Scientist: The target is a lipoprotein from Vibrio.

Target sequence: MMKKSIACLLFLLLSGCSAHVDKFGYLKNWNDKWQQCDELGKQTVLNFPKSVWFESLSLGDKKEVFIYIYSLKEFECAQVEAEKLKSVLDDVEITTLNEVLSGFIYFEPPSDERIKHLDRVALENLASSINGPFNGLATAERMGLVEF

Starting binder sequence: MEDVLEALKKLKRKIVKKVVKKGMSDGTESEEDIDEIIEDAQDEADEIYEEIVEKREEEDDDDEEEEEDILFALMVYLAFKFRIKRILLFALLD

This is the structural model for those sequences.
């Protein structure tokens, strides 16, 4: 009779545990981490003007520093999950994902190309005073970097 | 699968265009708020998700390759949904 049905079900569960920590599982973990990072940052509204150096920058340079620091904190928050996911994707999958997400994939630290003309020590001091992801829209609005 | 990813790219472009238009024309009329742009983008992303589900229901259930493609597309959709605020932020800063 059907006494072995429970054993078959348990066997299927065990099989699922052993082999399929693969790209779909890593993609799920990465998505879940992004949700956690978003929740951590949602409540954190900053104000960079406490940095005298930052306050002295042009509006354009303030925007570039903001983008760099925001992206750095986003990268750091999910870095472990992103590295694991990257290790199981092929180049076509990475390119496709990066295109859809427009660089919000955060597999690498943000480029410093647009801020390399700025005082690096002052920039790094400011970045190090920020402890994690923050609310980008609310912070940018509070700082007067987006439409008033 | 490629159709779903292309739809997501088009949605991204629509979001960017809406934000640029808002920034150029409305400076002080920000009662059409950022929240409405976000909600509209999330509604469009939900429509893409429903398209993925319909496609899965129309396909043969025995094809594991098609199921993996649908699962990958679903995961990309979920990643995109959490990125909408970031897309908007960078468009506003540009």
């Amino acid at each position: 009779m059907m006494k072995k049905s429970i054993a078959c079900l348990l066997f299927l569960l065990l099989s699922g545990c052993s082999a399929h920590v693969d790209k779909f599982g890593y993609l799920k973990n990465w998505n879940d981490k992004w949700q956690q990072c978003d929740e951590l940052g949602k409540q954190t509204v900053l104000n960079f003007p406490k940095s005298v150096w930052f306050e002295s920058l042009s509006l354009g340079d303030k925007k570039e520093v903001f983008i760099y620091i925001y992206s750095l904190k986003e990268f750091e928050c999910a870095q472990v999950e992103a590295e694991k996911l990257k290790s199981v994707l092929d180049d076509v999958e990475i390119t496709t994902l990066n295109e859809v997400l427009s660089g919000f994939i955060y597999f690498e630290p943000p480029s410093d190309e647009r801020i390399k003309h700025l005082d690096r020590v002052a920039l790094e001091n400011l970045a190090s005073s920020i402890n994690g992801p923050f609310n980008g829209l609310a912070t940018a609005e509070r700082m007067g970097l987006v439409e008033f | 699968m490629e159709d779903v990813l292309e739809a997501l790219k088009k949605l991204k472009r629509k979001i960017v265009k809406k934000v640029v238009k808002k920034g150029m024309s409305d400076g002080t009329e920000s009662e059409e708020d950022i929240d409405e742009i976000i909600e509209d983008a999330q509604d469009e992303a939900d429509e893409i998700y429903e398209e993925i589900v319909e496609k899965r229901e129309e396909e043969d259930d025995d094809d594991e390759e098609e199921e993996e493609d649908i699962l990958f597309a679903l995961m990309v959709y979920l990643a995109f949904k959490f990125r909408i605020k970031r897309i908007l932020l960078f468009a506003l800063l540009d």

All structures and outcomes here are computed, not measured, and may not reflect real binding.

How does binding shift, if at all, with the binder mutations Gly23Ala, Val76Tyr and Leu89Ala?

Colleague: It is predicted to shift downward, so the starting design remains our reference. The binder's Leu89 rests against target Phe66, Tyr70, Gly136 and Leu137, a patch that alanine probably underfills. Tyrosine may crowd the spot where Val76 meets target Leu97 and Val100, while Gly23 has no lasting contact. The new design cannot be placed reliably on the target, so these reasons are inferences.

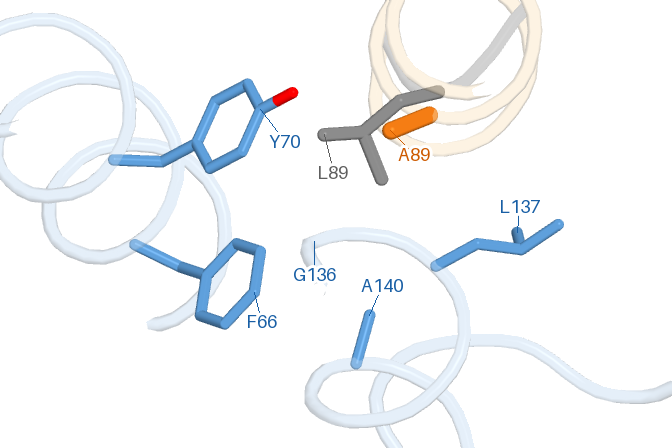
Leu89Ala near target Phe66, Tyr70 and Leu137, with the old side chain gray, the new one orange and target residues blue. Throughout, dashed lines are the polar contacts of just the one model drawn; the text counts only contacts that most of the models share.

Scientist: Would you keep or drop a design with Leu5Phe, Lys12Asp and Leu89Gln?

Colleague: Drop it; predicted binding suffers, and its position on the target is uncertain. In the reference, binder Leu5 touches target Thr96 and Val100, and binder Lys12 hydrogen-bonds to target Ser102 and the Glu99 backbone. Aspartate is shorter and cannot donate hydrogen bonds as lysine does, while glutamine brings a polar amide to a largely hydrophobic patch. Either could contribute.

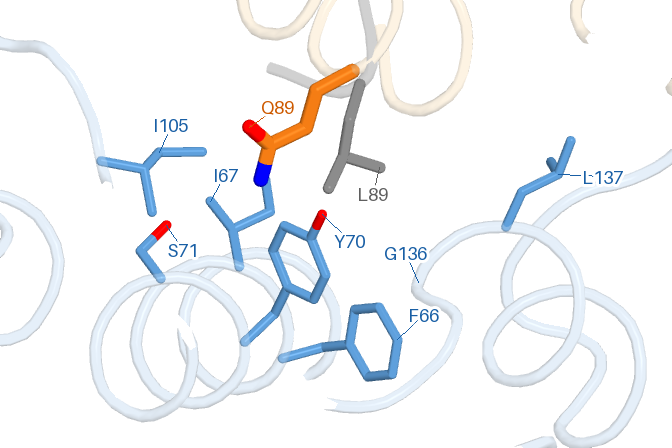
Leu89Gln beside target Phe66, Ile67, Tyr70 and Leu137.

Scientist: How would you tag Lys9His, Glu68Val and Leu93Ile: better, worse or tie?

Colleague: Worse, by prediction, with no clear binding arrangement. Histidine would probably give up Lys9's salt bridge to target Glu99, and valine alters a contact with target Phe24. The binder's Leu93 nestles among target Phe66, Ile67, Leu145 and Val146, where isoleucine, branching closer to the backbone, may fit less well.

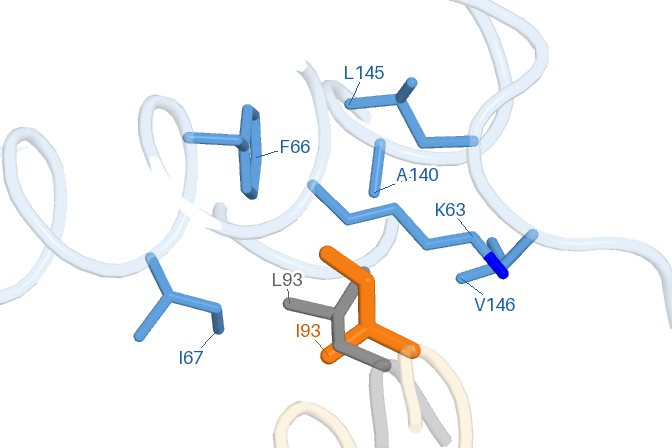
Leu93Ile among target Lys63, Phe66, Ile67, Leu145 and Val146.

Scientist: Which way, if any, does binding move with Gly23Asp, Arg83Met and Phe90His?

Colleague: Downward, as modelled. The binder's Arg83 lies against target Trp30, Trp34, Leu101 and Phe104, and hydrogen-bonds to the Phe104 backbone, which methionine's side chain cannot do. Histidine is also more polar than Phe90, which meets target Ile67, Tyr70 and Phe104. Both are plausible costs, though the new contacts are unresolved.

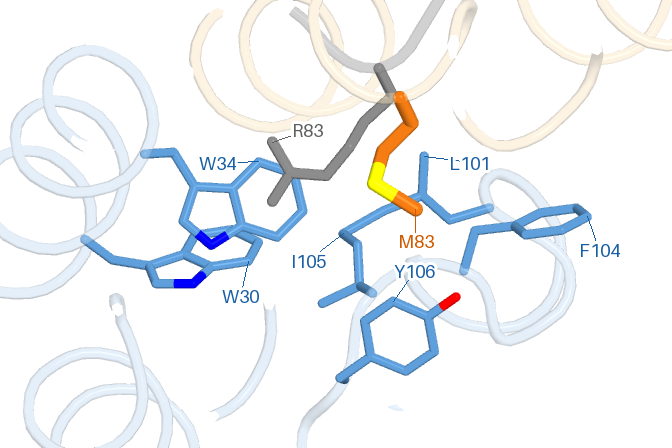
Arg83Met near target Trp30, Trp34, Leu101 and Phe104.

Scientist: Do Leu78Lys, Ile87Leu and Leu88Glu make a design to keep or to drop?

Colleague: One to drop; binding is expected to weaken. The binder's Ile87 leans on target Phe104, whereas Leu78 and Leu88 only graze target Asn31 and Leu137, respectively. Such light contacts explain little, and no dependable complex emerges. Replacing leucines with charged residues might disturb the binder's own fold.

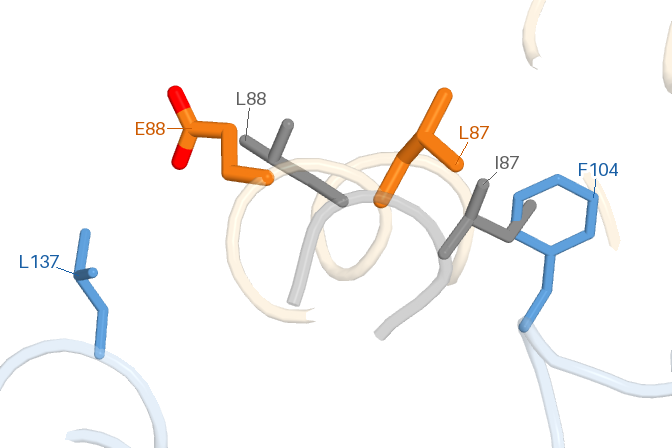
Ile87Leu and Leu88Glu with target Phe104 and Leu137.

Scientist: Is the design with Ile87Glu, Leu88Lys and Leu93Ala better, worse or tied?

Colleague: Worse in the prediction, which fails to settle on a placement. Alanine would remove most of the side chain that Leu93 offers to target Phe66, Ile67, Leu145 and Val146. Glutamate at binder position 87 would put a charge beside target Phe104, so lost hydrophobic contact is a reasonable guess.

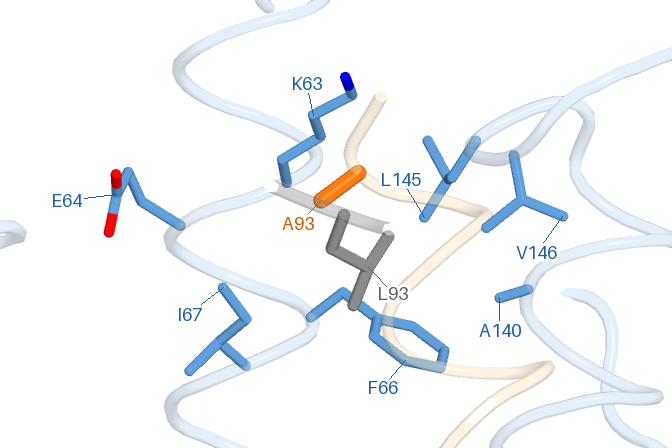
Leu93Ala, overlaid on the reference's pose, near target Phe66, Ile67, Leu145 and Val146.

Scientist: Does binding shift with Leu5Met, Lys9Arg and Arg83Lys?

Colleague: Computed binding shifts downward, and the new contacts are too uncertain to read. Each mutation preserves charge or hydrophobic character but changes shape. Lysine lacks arginine's reach and flat guanidinium group, which may be needed to lie against the target's tryptophans while bonding to its Phe104 backbone.

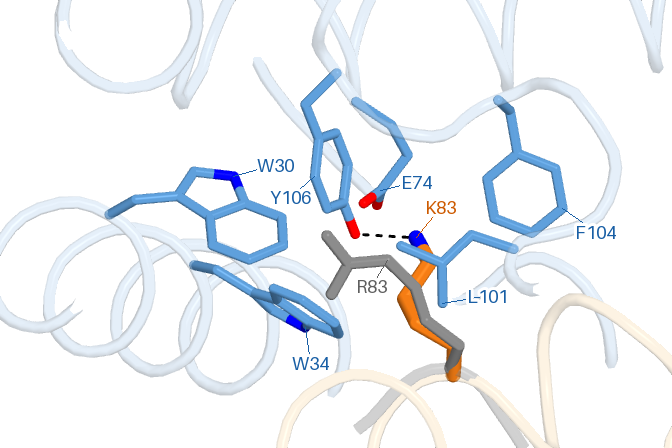
Arg83Lys beside target Trp30, Trp34 and Phe104.

Scientist: Would you keep or drop Lys9Leu, Glu29Lys and Leu74Ile?

Colleague: Keep them; predicted binding improves greatly, and this design becomes the reference. The binder's Leu9 gives up the salt bridge but sits against target Glu99 and Val100. In a binder loop, Glu29 has no stable contact, whereas Lys29 touches the target's last residue, Phe148, and hydrogen-bonds to its backbone. Leucine may suit the nonpolar valine, and a positive charge may suit the end of the target chain. Binder position 74 stays off the interface, and Arg83 loses contact with target Trp30. The mutations come together, so none earns the credit alone.

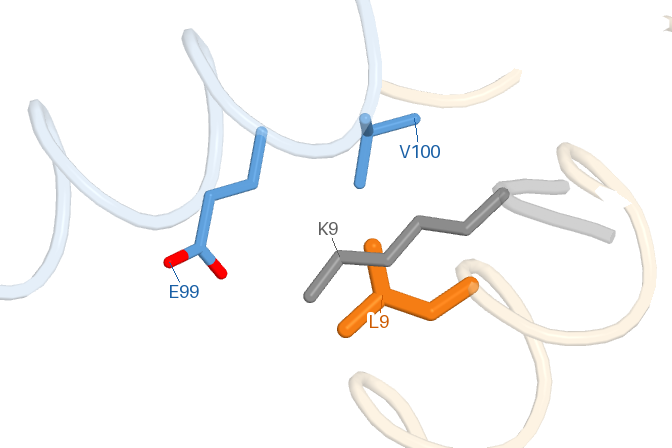
Lys9Leu next to target Glu99 and Val100.

Scientist: On that reference, which tag fits Leu71Arg, Tyr77Phe and Phe82Gly: better, worse or tie?

Colleague: Better, as predicted, so these mutations also join the reference. The binder's Arg71 retains leucine's contact with target Phe24, Phe77 now brushes target Val100, and Gly82 loses phenylalanine's contact with target Gln35. That hardly explains a gain. Elsewhere, though, binder Phe72, Met75 and Leu93 gain contact with the target's Leu89, Phe24 and Leu145, respectively, suggesting that the binder's third helix settles more snugly.

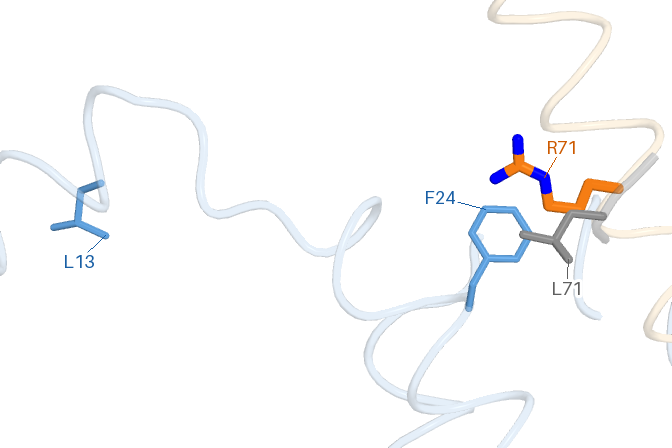
Leu71Arg with target Leu13 and Phe24.

Scientist: How does binding respond, if at all, to Leu78Ala, Arg83Val and Arg86Lys?

Colleague: It is predicted to fall sharply. The binder's Val83 still touches target Trp34, Leu101 and Phe104, but the backbone hydrogen bond is gone. Lys86 retains Arg86's salt bridges to target Asp38 and Glu74, yet loses target Trp34 and Tyr106. These arginines seem to supply more than charge. Binder Ala78 skims target Asn31 and binder Ala79 gains target Trp30, apparently without compensating.

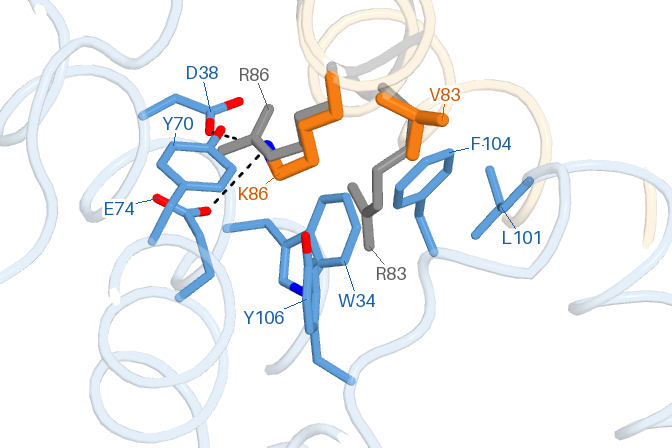
Arg86Lys and Arg83Val among target Trp34, Asp38, Glu74, Phe104 and Tyr106.

Scientist: Should a design with Glu68Asp, Arg83Val and Lys85Phe stay or go?

Colleague: It should go; modelled binding suffers badly. The shorter Asp68 stays against target Phe24 but loses Glu68's hydrogen bond to target His20, and Val83 again lacks the bond to target Phe104. Binder Ile87 also leaves target Ser102. There are gains, including Phe85 resting more fully on target Leu137 and binder Arg86 bonding to target Tyr106, but the lost hydrogen bonds may matter more.

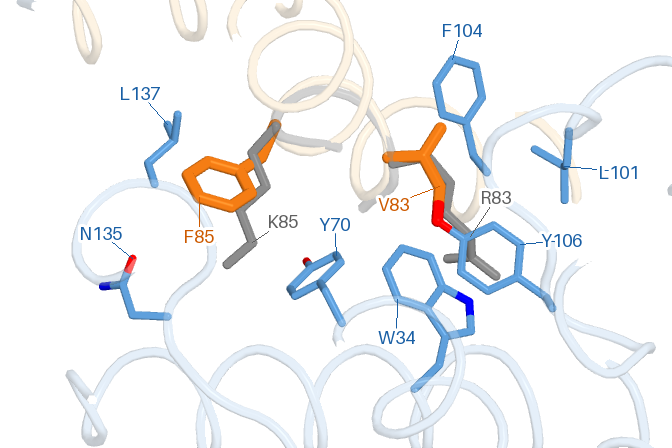
Arg83Val and Lys85Phe near target Trp34, Phe104 and Leu137.

Scientist: Better, worse or tie for Leu9Pro, Leu89Pro and Leu93Tyr?

Colleague: Far worse by prediction, without a credible bound arrangement. Both prolines fall in binder helices, where they remove a backbone hydrogen bond donor and can cause kinks. They also replace leucines touching target Val100 and Tyr70, among others. Tyrosine may be too large for Leu93's place beside target Ile67.

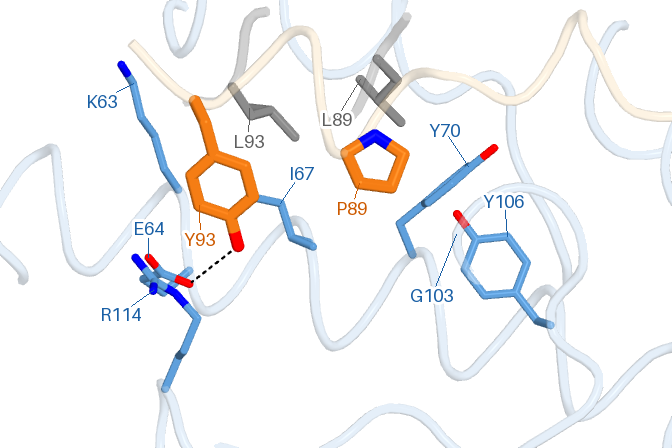
Leu93Tyr and Leu89Pro with target Lys63, Ile67 and Tyr70.

Scientist: What shift, if any, comes with Arg71Phe, Phe72Ser and Met75Trp?

Colleague: A steep downward one in expected binding. The binder's Phe72 spans target Lys23, Leu27, Leu89, Glu93 and Thr96, a surface serine is too small to cover. Binder Arg71 and Met75 both meet target Phe24, so bulky rings there might crowd each other. The new complex is too doubtful to confirm either idea.

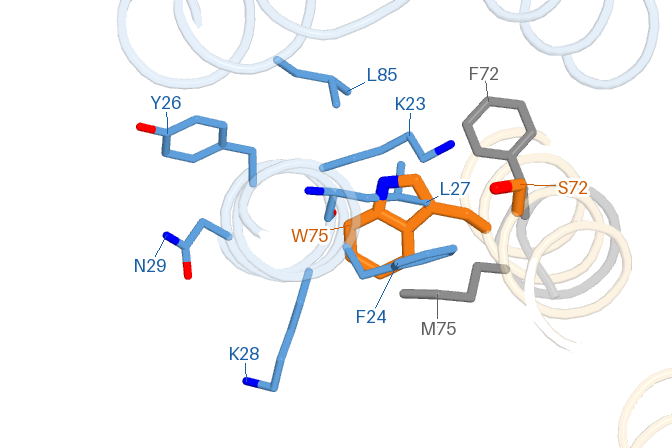
Met75Trp and Phe72Ser, overlaid on the reference's pose, near target Lys23, Phe24 and Leu27.

Scientist: Would you keep or drop Leu9Lys, Lys12Thr and Leu89Tyr?

Colleague: Drop them; predicted binding is much weaker, and the binder finds no definite seat. Position 9 reverts to its starting lysine. Threonine probably cannot reach target Glu99 and Ser102 as Lys12 does, and tyrosine may overfill the space between target Phe66, Tyr70 and Leu137.

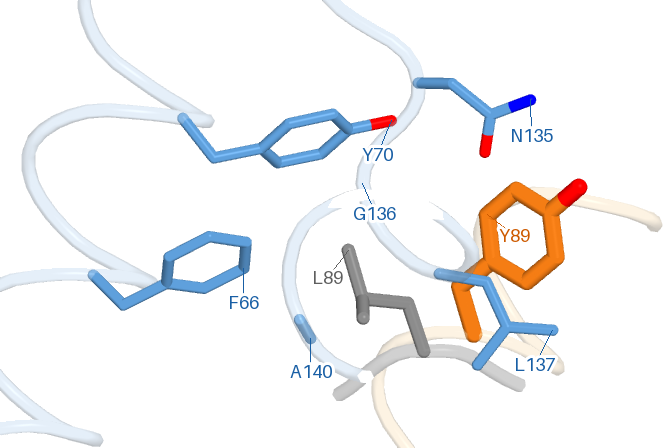
Leu89Tyr among target Phe66, Tyr70, Gly136 and Leu137.

Scientist: Which tag goes on Leu5Ile, Lys29Arg and Arg83Thr?

Colleague: Much worse, as computed, with no trustworthy contacts to inspect. Threonine is likely too short to reproduce Arg83's bond to the target's Phe104 backbone. The other mutations are milder chemically, but Leu5 touches target Thr96 and Lys29 bonds to target Phe148, so they may share the cost.

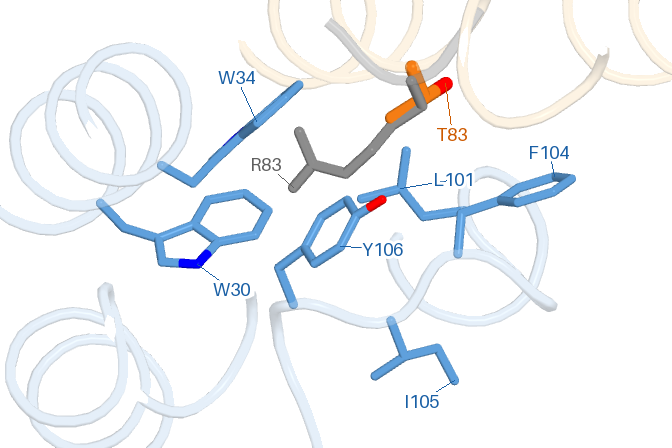
Arg83Thr near target Trp34, Leu101 and Phe104.

Scientist: Does binding move with Lys12Tyr, Val76Tyr and Leu78His?

Colleague: It moves far downward in the prediction, leaving the bound geometry unclear. Tyrosine probably forfeits Lys12's bonds to target Glu99 and Ser102, and may be too bulky for Val76's place against target Leu97 and Val100. Binder Leu78 has no persistent target contact in the reference, so its role is hard to judge.

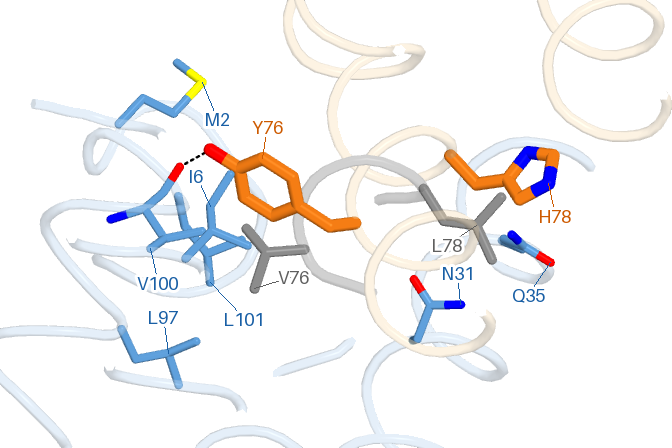
Val76Tyr and Leu78His with target Asn31, Leu97 and Val100.

Scientist: Is a design with Ser30Gln, Ile87Arg and Leu89Met one to keep or drop?

Colleague: Drop it; expected binding suffers greatly, and no convincing complex appears. Arginine puts a long, charged side chain where Ile87 meets target Ser102 and Phe104. Methionine stays hydrophobic but may lack leucine's fit against target Phe66 and Tyr70. Binder Ser30, in the loop, only grazes target Phe148.

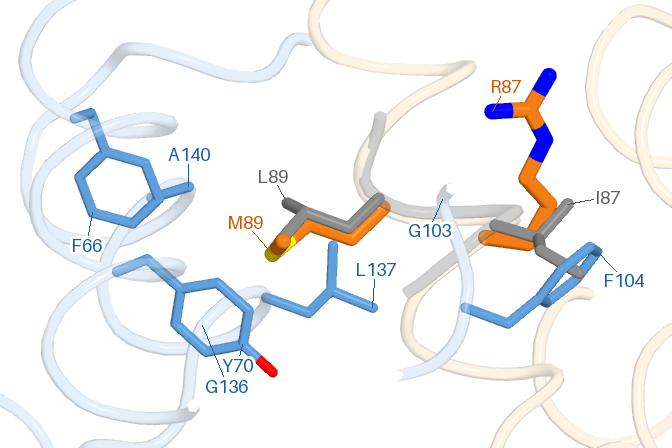
Leu89Met and Ile87Arg near target Phe66, Tyr70, Phe104 and Leu137.

Scientist: Which design is best overall?

Colleague: The one carrying Lys9Leu, Glu29Lys, Leu71Arg, Leu74Ile, Tyr77Phe and Phe82Gly, which is predicted to bind far better than the start and has a confidently modelled interface.

Its sequence: MEDVLEALLKLKRKIVKKVVKKGMSDGTKSEEDIDEIIEDAQDEADEIYEEIVEKREEEDDDDEEEEEDIRFAIMVFLAFKGRIKRILLFALLD

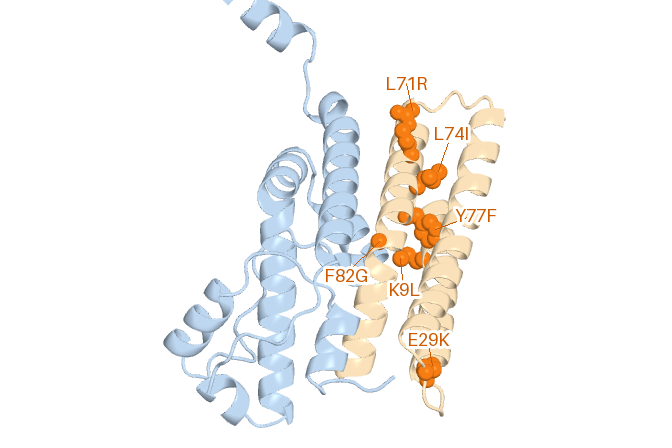
The whole final complex, with the target pale blue, the binder pale orange and side chains that differ from the start as orange spheres.

Scientist: What does this target want from a binder?

Colleague: The predictions favor a long helix with well-fitted hydrophobic side chains. At one end, binder Phe72, Met75 and Val76 cover the region around target Phe24, Leu27, Leu97 and Val100. At the other, binder Ile87, Leu89, Phe90 and Leu93 cover target Phe66, Ile67, Tyr70, Phe104 and their neighbors. Between them, arginine is favored at binder position 83, bonding to the target's Phe104 backbone, and at 86, combining aromatic contacts with salt bridges to target Asp38 and Glu74.

Around that core, the predictions favor binder Leu9 against target Val100, and hydrogen bonds from binder Lys12 to target Glu99 and Ser102, Lys29 to target Phe148, and Glu68 to target His20. They disfavor replacing the central arginines, putting proline in the helices, and shrinking, enlarging or charging the core hydrophobic residues. Even conservative swaps appear in designs predicted to be weaker. Since every design changes several residues at once, the preference at any single position remains an inference.